Mutating a nanobody against a DsrE family protein

The target is a DsrE family protein from Bacteroidota: MKKLVLFIALLLGCMFQTQAQALAQPEYNDPDKPTTIGIIISTNDEETIWNVMRFANYSIEWGNKVSIFLLGKGVEIEGLSQTNKDIKEQVDKYLDLDGTIYGCQVCFQSRKQTNKICKLGCIQDMYDVVKKNKVVLTF

The starting nanobody, numbered sequentially along its chain, is: QVQLQESGGGLVQPGGSLRLSCAASGTDIRYITMGWYRQAPGKERELVASITAYDKKKYAESVEGRFTISRDNVKNTLYLQMNSLKPEDTAMYYCRDTPRDSWGQGTQVTVSS

The two are predicted to dock like this:
Amino acid sequence: MKKLVLFIALLLGCMFQTQAQALAQPEYNDPDKPTTIGIIISTNDEETIWNVMRFANYSIEWGNKVSIFLLGKGVEIEGLSQTNKDIKEQVDKYLDLDGTIYGCQVCFQSRKQTNKICKLGCIQDMYDVVKKNKVVLTF
Amino acid sequence: QVQLQESGGGLVQPGGSLRLSCAASGTDIRYITMGWYRQAPGKERELVASITAYDKKKYAESVEGRFTISRDNVKNTLYLQMNSLKPEDTAMYYCRDTPRDSWGQGTQVTVSS
Repeated sequence: MKKLVLFIALLLGCMFQTQAQALAQPEYNDPDKPTTIGIIISTNDEETIWNVMRFANYSIEWGNKVSIFLLGKGVEIEGLSQTNKDIKEQVDKYLDLDGTIYGCQVCFQSRKQTNKICKLGCIQDMYDVVKKNKVVLTF
Repeated sequence: QVQLQESGGGLVQPGGSLRLSCAASGTDIRYITMGWYRQAPGKERELVASITAYDKKKYAESVEGRFTISRDNVKNTLYLQMNSLKPEDTAMYYCRDTPRDSWGQGTQVTVSS
């Protein structure tokens, strides 16, 4: 009698704890809740860049936190924005929305002049974009 | 369906102050970018101020330092505090739910002697 009551109480306690843990974990994959989005841009294709920047801006307007890292050819977005006003418009909007954008400094300099090694600094910024965001996209 | 209702406009002398309100329903303004826009007669509608879900604020250069955007998440209401008003601030002022591209009907602000 006492051992059976003890077994039933232990089973009920386990079931309550399981339900309490499930109720205590909020739905962070809820599509109706804002999330964090990392974007790595490694292309210089103007159509792709224009659409990625439009997506980044739209995502911020829906309350998502967006971080962009410019890798390799992706650093050319600065020059492209000077000759393509559609890209410039979206880049300017991204900055006005306080969007976060990183780039490898050595990658910028190597396209215009000889410069020092910056790979470790560039990798750390890219690592942070990947590690600190729930969703990561590459282009 | 999003509904946005602006209020608090009126006639004010130069140097005066007004506070605009935008009561929202059908949207939760704490999670989206909201904005105040204005349109003077014969001009394009222009952004005055915006606020993101993370409380990052942006102002048109012509109003920076004089206007303050804010929100009350409990009342689901957006505000624009307008100080040191100038005749060039005269316009119809609109509230926008930016990602839904939804607009209020506007409230008139007139700054004159």

All structures and outcomes below come from a computer model and, though plausible, have not been checked by experiment.

Candidate 1. The mutation R100K replaced a CDR3 arginine of the starting nanobody that lay against the target's W62. Predicted affinity fell, and the starting design remained the parent. The model could not place the variant reliably. Arginine's flat guanidinium group can stack on a tryptophan ring, and lysine, despite having the same charge, may have been a poorer partner for it.

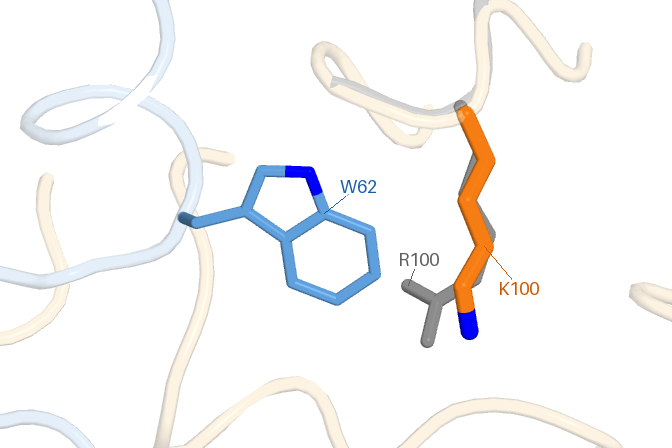
R100K beside the target's W62, with the old side chain in gray, the new one in orange and target residues in blue. Dashes in these pictures mark polar contacts in a single prediction; a bond that most other predictions lack is treated as absent in the text.

Candidate 2. In CDR2, S50W changed a serine that had no consistent contact with the target. Predicted affinity rose sharply, and this candidate became the parent. The tryptophan rested against the target's D96 and L97. Its large ring probably spanned a gap that serine was too short to cross, burying nonpolar surface on the leucine.

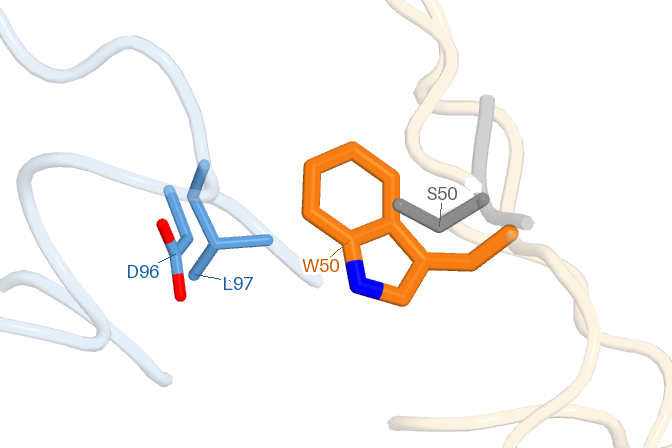
S50W with the target's D96 and L97.

Candidate 3. Y31N + K56Y + P99I altered all three CDRs. In the parent, Y31 touched the target's P34 and made a backbone hydrogen bond with its G63, K56 lay against target D98, and P99 met target E61 and W62. The result was a large fall in predicted affinity, so the parent was kept. No dependable complex emerged, and this candidate alone could not show which mutation was responsible.

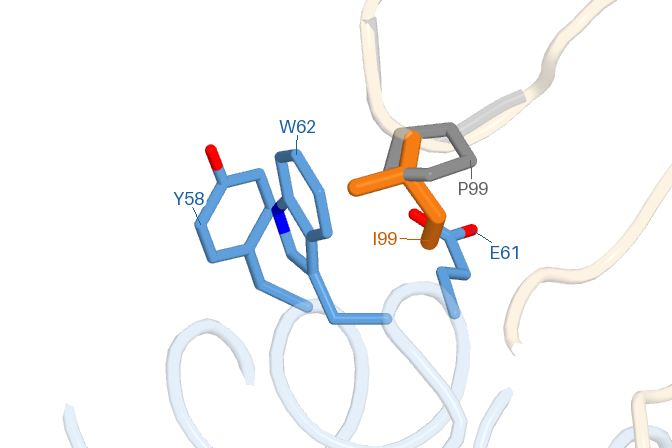
P99I, with the variant laid onto the parent's pose, near the target's Y58, E61 and W62.

Candidate 4. Y31I + I32L + T98P changed the tyrosine next to the target's P34 and G63, the isoleucine against its W62 and the CDR3 threonine against its E61. Predicted affinity dropped steeply, and none of these mutations was carried forward. The binding mode became uncertain. A new proline could have distorted CDR3, or the CDR1 changes could have spoiled the fit around target W62, but their effects could not be separated.

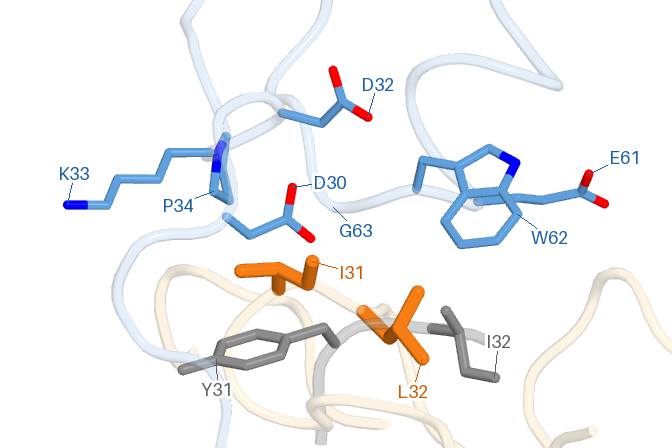
Y31I and I32L among the target's D30, D32, K33, P34, E61, W62 and G63.

Candidate 5. P99I was made alone, replacing the CDR3 proline that contacted the target's E61 and W62. Predicted affinity fell far below that of the parent, which was retained. The model again found no convincing placement. Proline restricts the backbone and offers a compact ring to aromatic neighbors, and isoleucine probably could not fill those roles. This mutation by itself could have accounted for the loss in candidate 3.

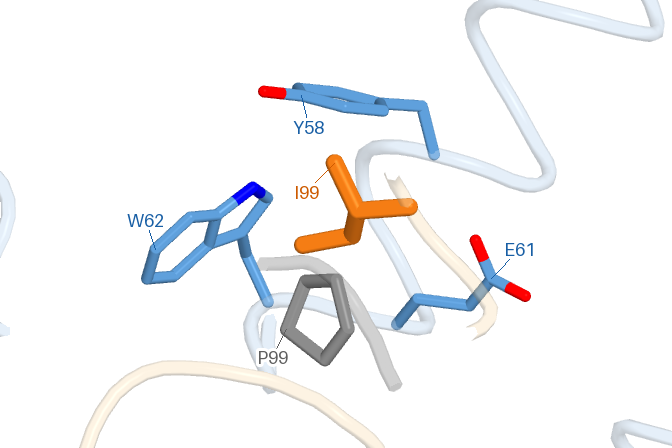
P99I with the target's Y58, E61 and W62.

Candidate 6. Y31N, also made alone, removed the CDR1 ring beside the target's P34, at the residue whose backbone bonded to target G63. Predicted affinity was essentially unchanged, and the parent stayed. The asparagine only grazed the target's W62 and G63. Since the tyrosine's contacts could be lost at little cost, they appeared to be a minor part of the interface.

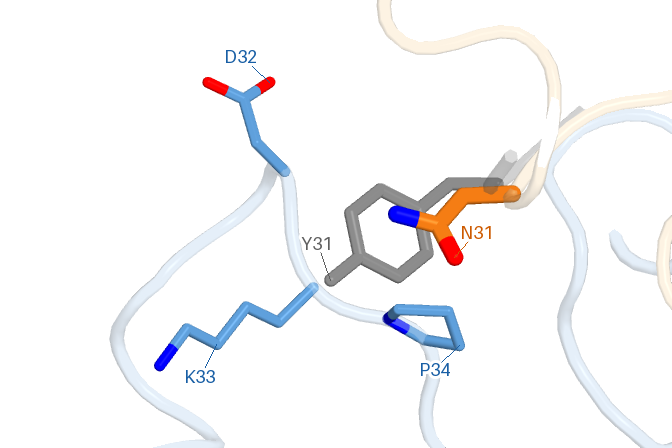
Y31N near the target's D32, K33 and P34.

Candidate 7. T33I replaced a CDR1 threonine that lay against the target's E61 and shared a backbone hydrogen bond with it. The mutation lowered predicted affinity and was dropped. Isoleucine kept both interactions and also reached target I60, while the binder's K56 gained a salt bridge with target D98. These contacts did not explain the decline, and they showed that a busier interface need not be a better one.

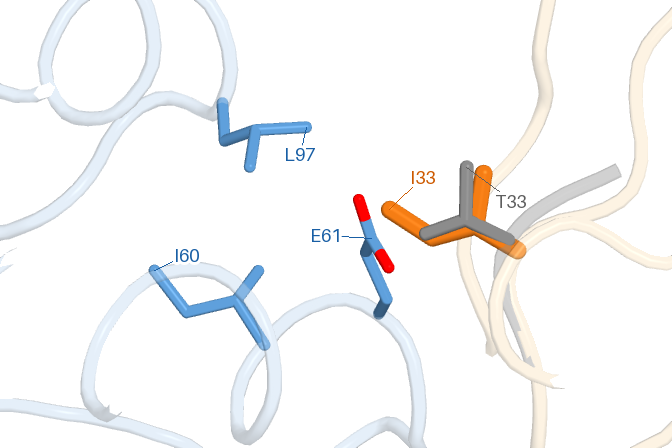
T33I with the target's I60, E61 and L97.

Candidate 8. K58R exchanged one positive side chain for another in CDR2, where the lysine touched the target's D96 and formed a salt bridge with it. Predicted affinity fell, so lysine was kept. Arginine made the same contact and the same salt bridge. Its broader tip may have fitted less comfortably, though the contacts gave no evidence of the cause.

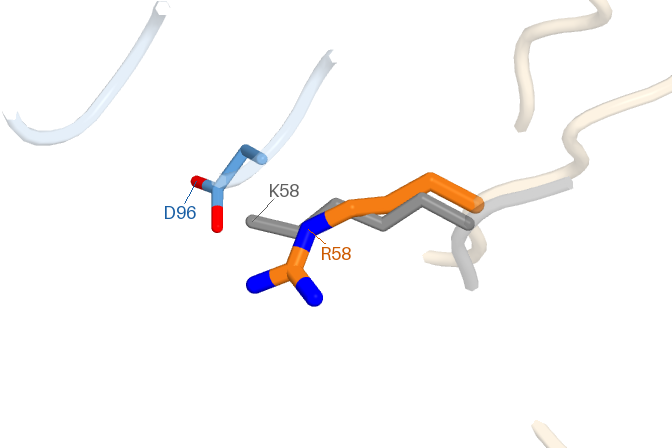
K58R beside the target's D96.

Candidate 9. T33L + Y54W + T98V changed a residue in each CDR. The binder's T33 and T98 both touched the target's E61, with T33 also bonding to its backbone, while Y54 lay against target K65 and hydrogen-bonded to the backbone of target G63. Predicted affinity rose, and all three mutations passed into the new parent. L33 kept the interactions with E61 and reached target L97, and V98 stayed against E61. W54 spread across the target's I60, N64, K65 and D98, hydrogen-bonding to D98 in place of G63. Elsewhere, the binder's W50 traded target D96 for K93, and its A53 settled against target G63. Broader nonpolar contact plausibly helped, but no single mutation could be credited.

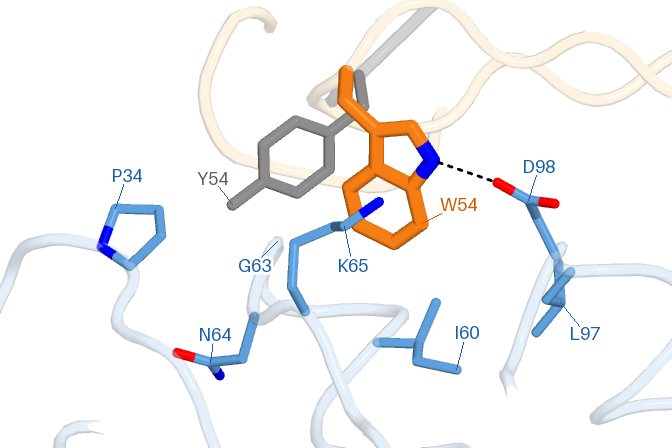
Y54W among the target's P34, I60, G63, N64, K65, L97 and D98.

Candidate 10. L33W enlarged the CDR1 leucine that contacted the target's E61 and L97 and bonded to the E61 backbone. A steep fall in predicted affinity followed, and the parent was unchanged. The model could not settle on a complex. With the two backbones close enough to hydrogen-bond, there was probably too little room for an indole ring.

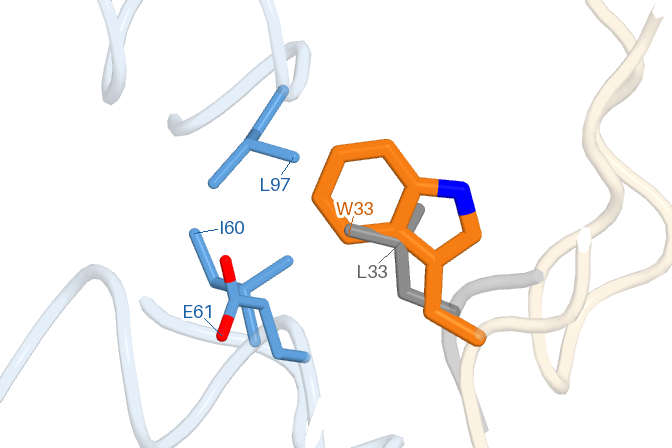
L33W with the target's I60, E61 and L97.

Candidate 11. Y31P replaced the CDR1 tyrosine, which in this parent touched only the target's P34. Predicted affinity declined, and the tyrosine stayed. The proline made a backbone hydrogen bond with target G63 but did not keep the P34 contact. Because asparagine had been tolerated here in an earlier parent, the cost more likely came from proline's constraint on the loop than from losing the aromatic ring.

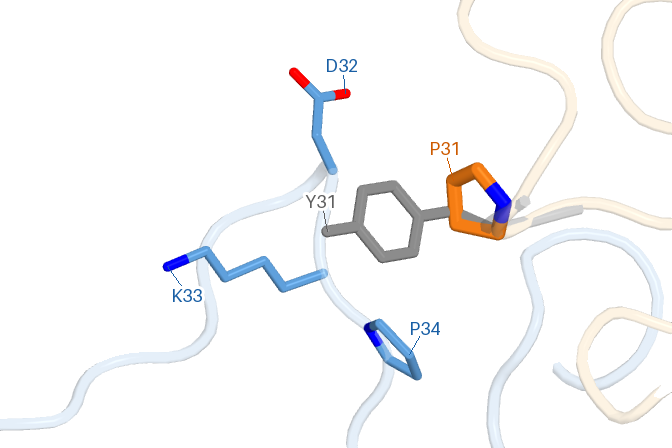
Y31P near the target's D32, K33 and P34.

Candidate 12. L33Y put a tyrosine in place of the leucine lying against the target's E61 and L97. Predicted affinity was much lower than the parent's, and the mutation was discarded. As with tryptophan, no trustworthy binding mode was found. The two results together suggested that this position could not accommodate a bulky, rigid aromatic side chain.

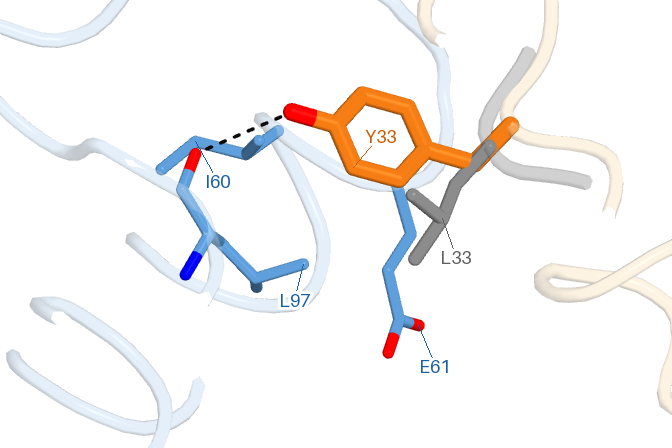
L33Y with the target's I60, E61 and L97.

Candidate 13. K56H changed the CDR2 lysine that rested against the target's D98. Predicted affinity rose, making this candidate the parent. Histidine kept that contact, added one with target L97 and hydrogen-bonded to the backbone of target D96. Although the neighboring aspartates might seem to call for a positive charge, a compact ring able both to cover the leucine and to form a hydrogen bond apparently suited the site better.

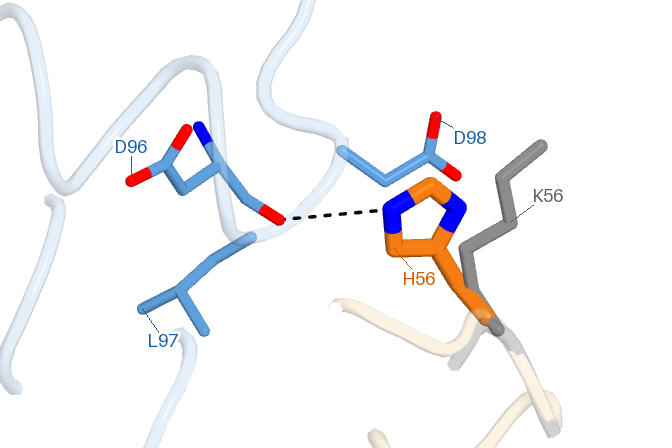
K56H with the target's D96, L97 and D98.

Candidate 14. V98R introduced a positive charge at the CDR3 valine that touched the target's E61. Predicted affinity fell sharply, and valine was retained. The arginine formed a salt bridge with E61, but it also came close to the like charge of target K93. The binder's W50 lost K93 and its W54 lost target I60 and N64, although new hydrogen bonds joined W54 to the target's G63 backbone and H56 to target D98. Repulsion and the disturbed tryptophan contacts probably outweighed these gains.

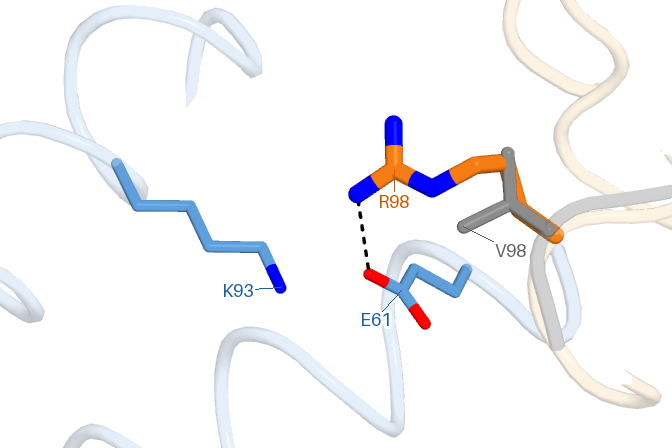
V98R with the target's E61 and K93.

Candidate 15. L33K placed a positive charge in CDR1, where leucine met the target's E61 and L97. Here predicted affinity fell a long way, leaving the parent in place. Lysine preserved those contacts and the backbone hydrogen bond, and added a salt bridge with E61. However, the binder's W50 shifted from target K93 to D96, and its W54 lost target I60 and the hydrogen bond to D98, bonding instead to the G63 backbone. The salt bridge seemingly could not repay this rearrangement and the cost of partly burying a charge.

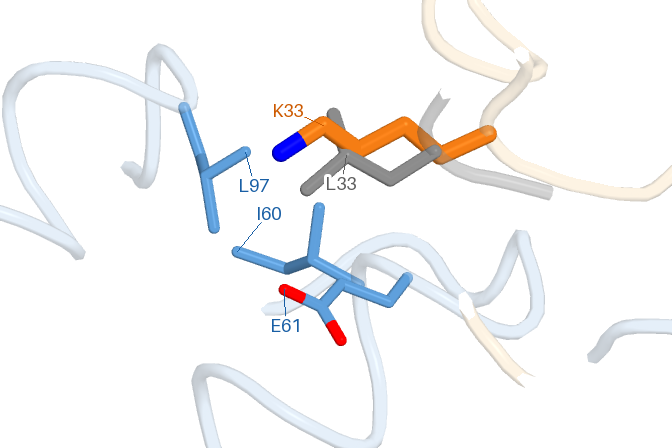
L33K with the target's I60, E61 and L97.

Candidate 16. L33Q + W54Y + V98E made three positions more polar. In the parent, L33 touched the target's E61 and L97, V98 touched E61, and W54 covered target I60, N64, K65 and D98, with a hydrogen bond to D98. There was a large fall in predicted affinity, and the parent was kept. Q33 held on to E61 but lost L97, Y54 only brushed target I60, N64 and L97, and E98 brought its negative charge close to that of E61. The binder's W50 also moved from target K93 to D96, and its A53 left target G63. Lost nonpolar contact and charge repulsion were both likely contributors, in unknown proportions.

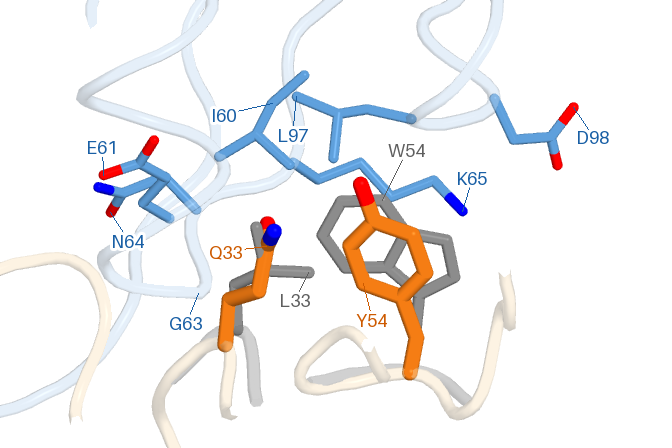
W54Y and L33Q among the target's I60, E61, G63, N64, K65, L97 and D98.

The best design was candidate 13, which carried T33L + S50W + Y54W + K56H + T98V. Its complex was modelled with confidence, and its predicted affinity was far above that of the starting nanobody.

Its sequence is: QVQLQESGGGLVQPGGSLRLSCAASGTDIRYILMGWYRQAPGKERELVAWITAWDHKKYAESVEGRFTISRDNVKNTLYLQMNSLKPEDTAMYYCRDVPRDSWGQGTQVTVSS

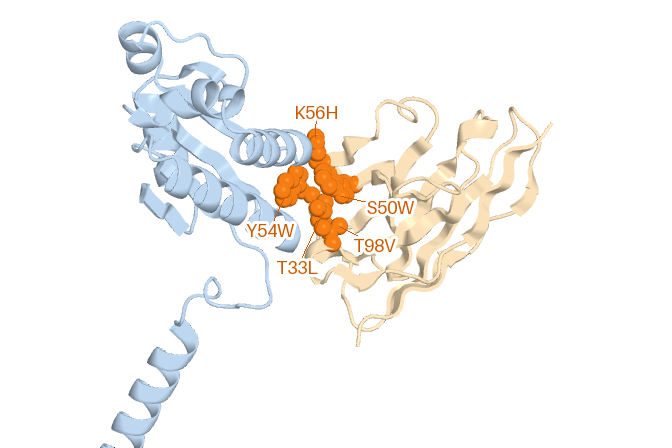
The whole final complex, with the target in pale blue, the binder in pale orange and the side chains that differ from the start as orange spheres.

Against this target, the predictions favored a binder that engaged two patches, one running from target I60 to K65 and the other formed by target K93, D96, L97 and D98. On the second, they favored a large aromatic side chain at binder position 50, where tryptophan gave the largest gain from a single mutation. They also preferred histidine at 56, bonding to the target's D96 backbone, and lysine over arginine at 58 for the salt bridge to D96.

On the first patch, the favored binder kept P99 and R100 against the target's W62, alongside its own I32. It had leucine at 33, bonded through its backbone to target E61, valine at 98, and tryptophan at 54 reaching across to target D98, although these three were shown to help only as a set. Binder position 31 tolerated asparagine but fared worse with proline.

The predictions argued against aromatic rings or isoleucine at binder position 33, and against exchanging P99 for isoleucine or R100 for lysine. They also disfavored charged side chains at binder positions 33 and 98. Even when these formed a salt bridge with the target's E61, predicted affinity was much higher with modest, nonpolar residues beside it.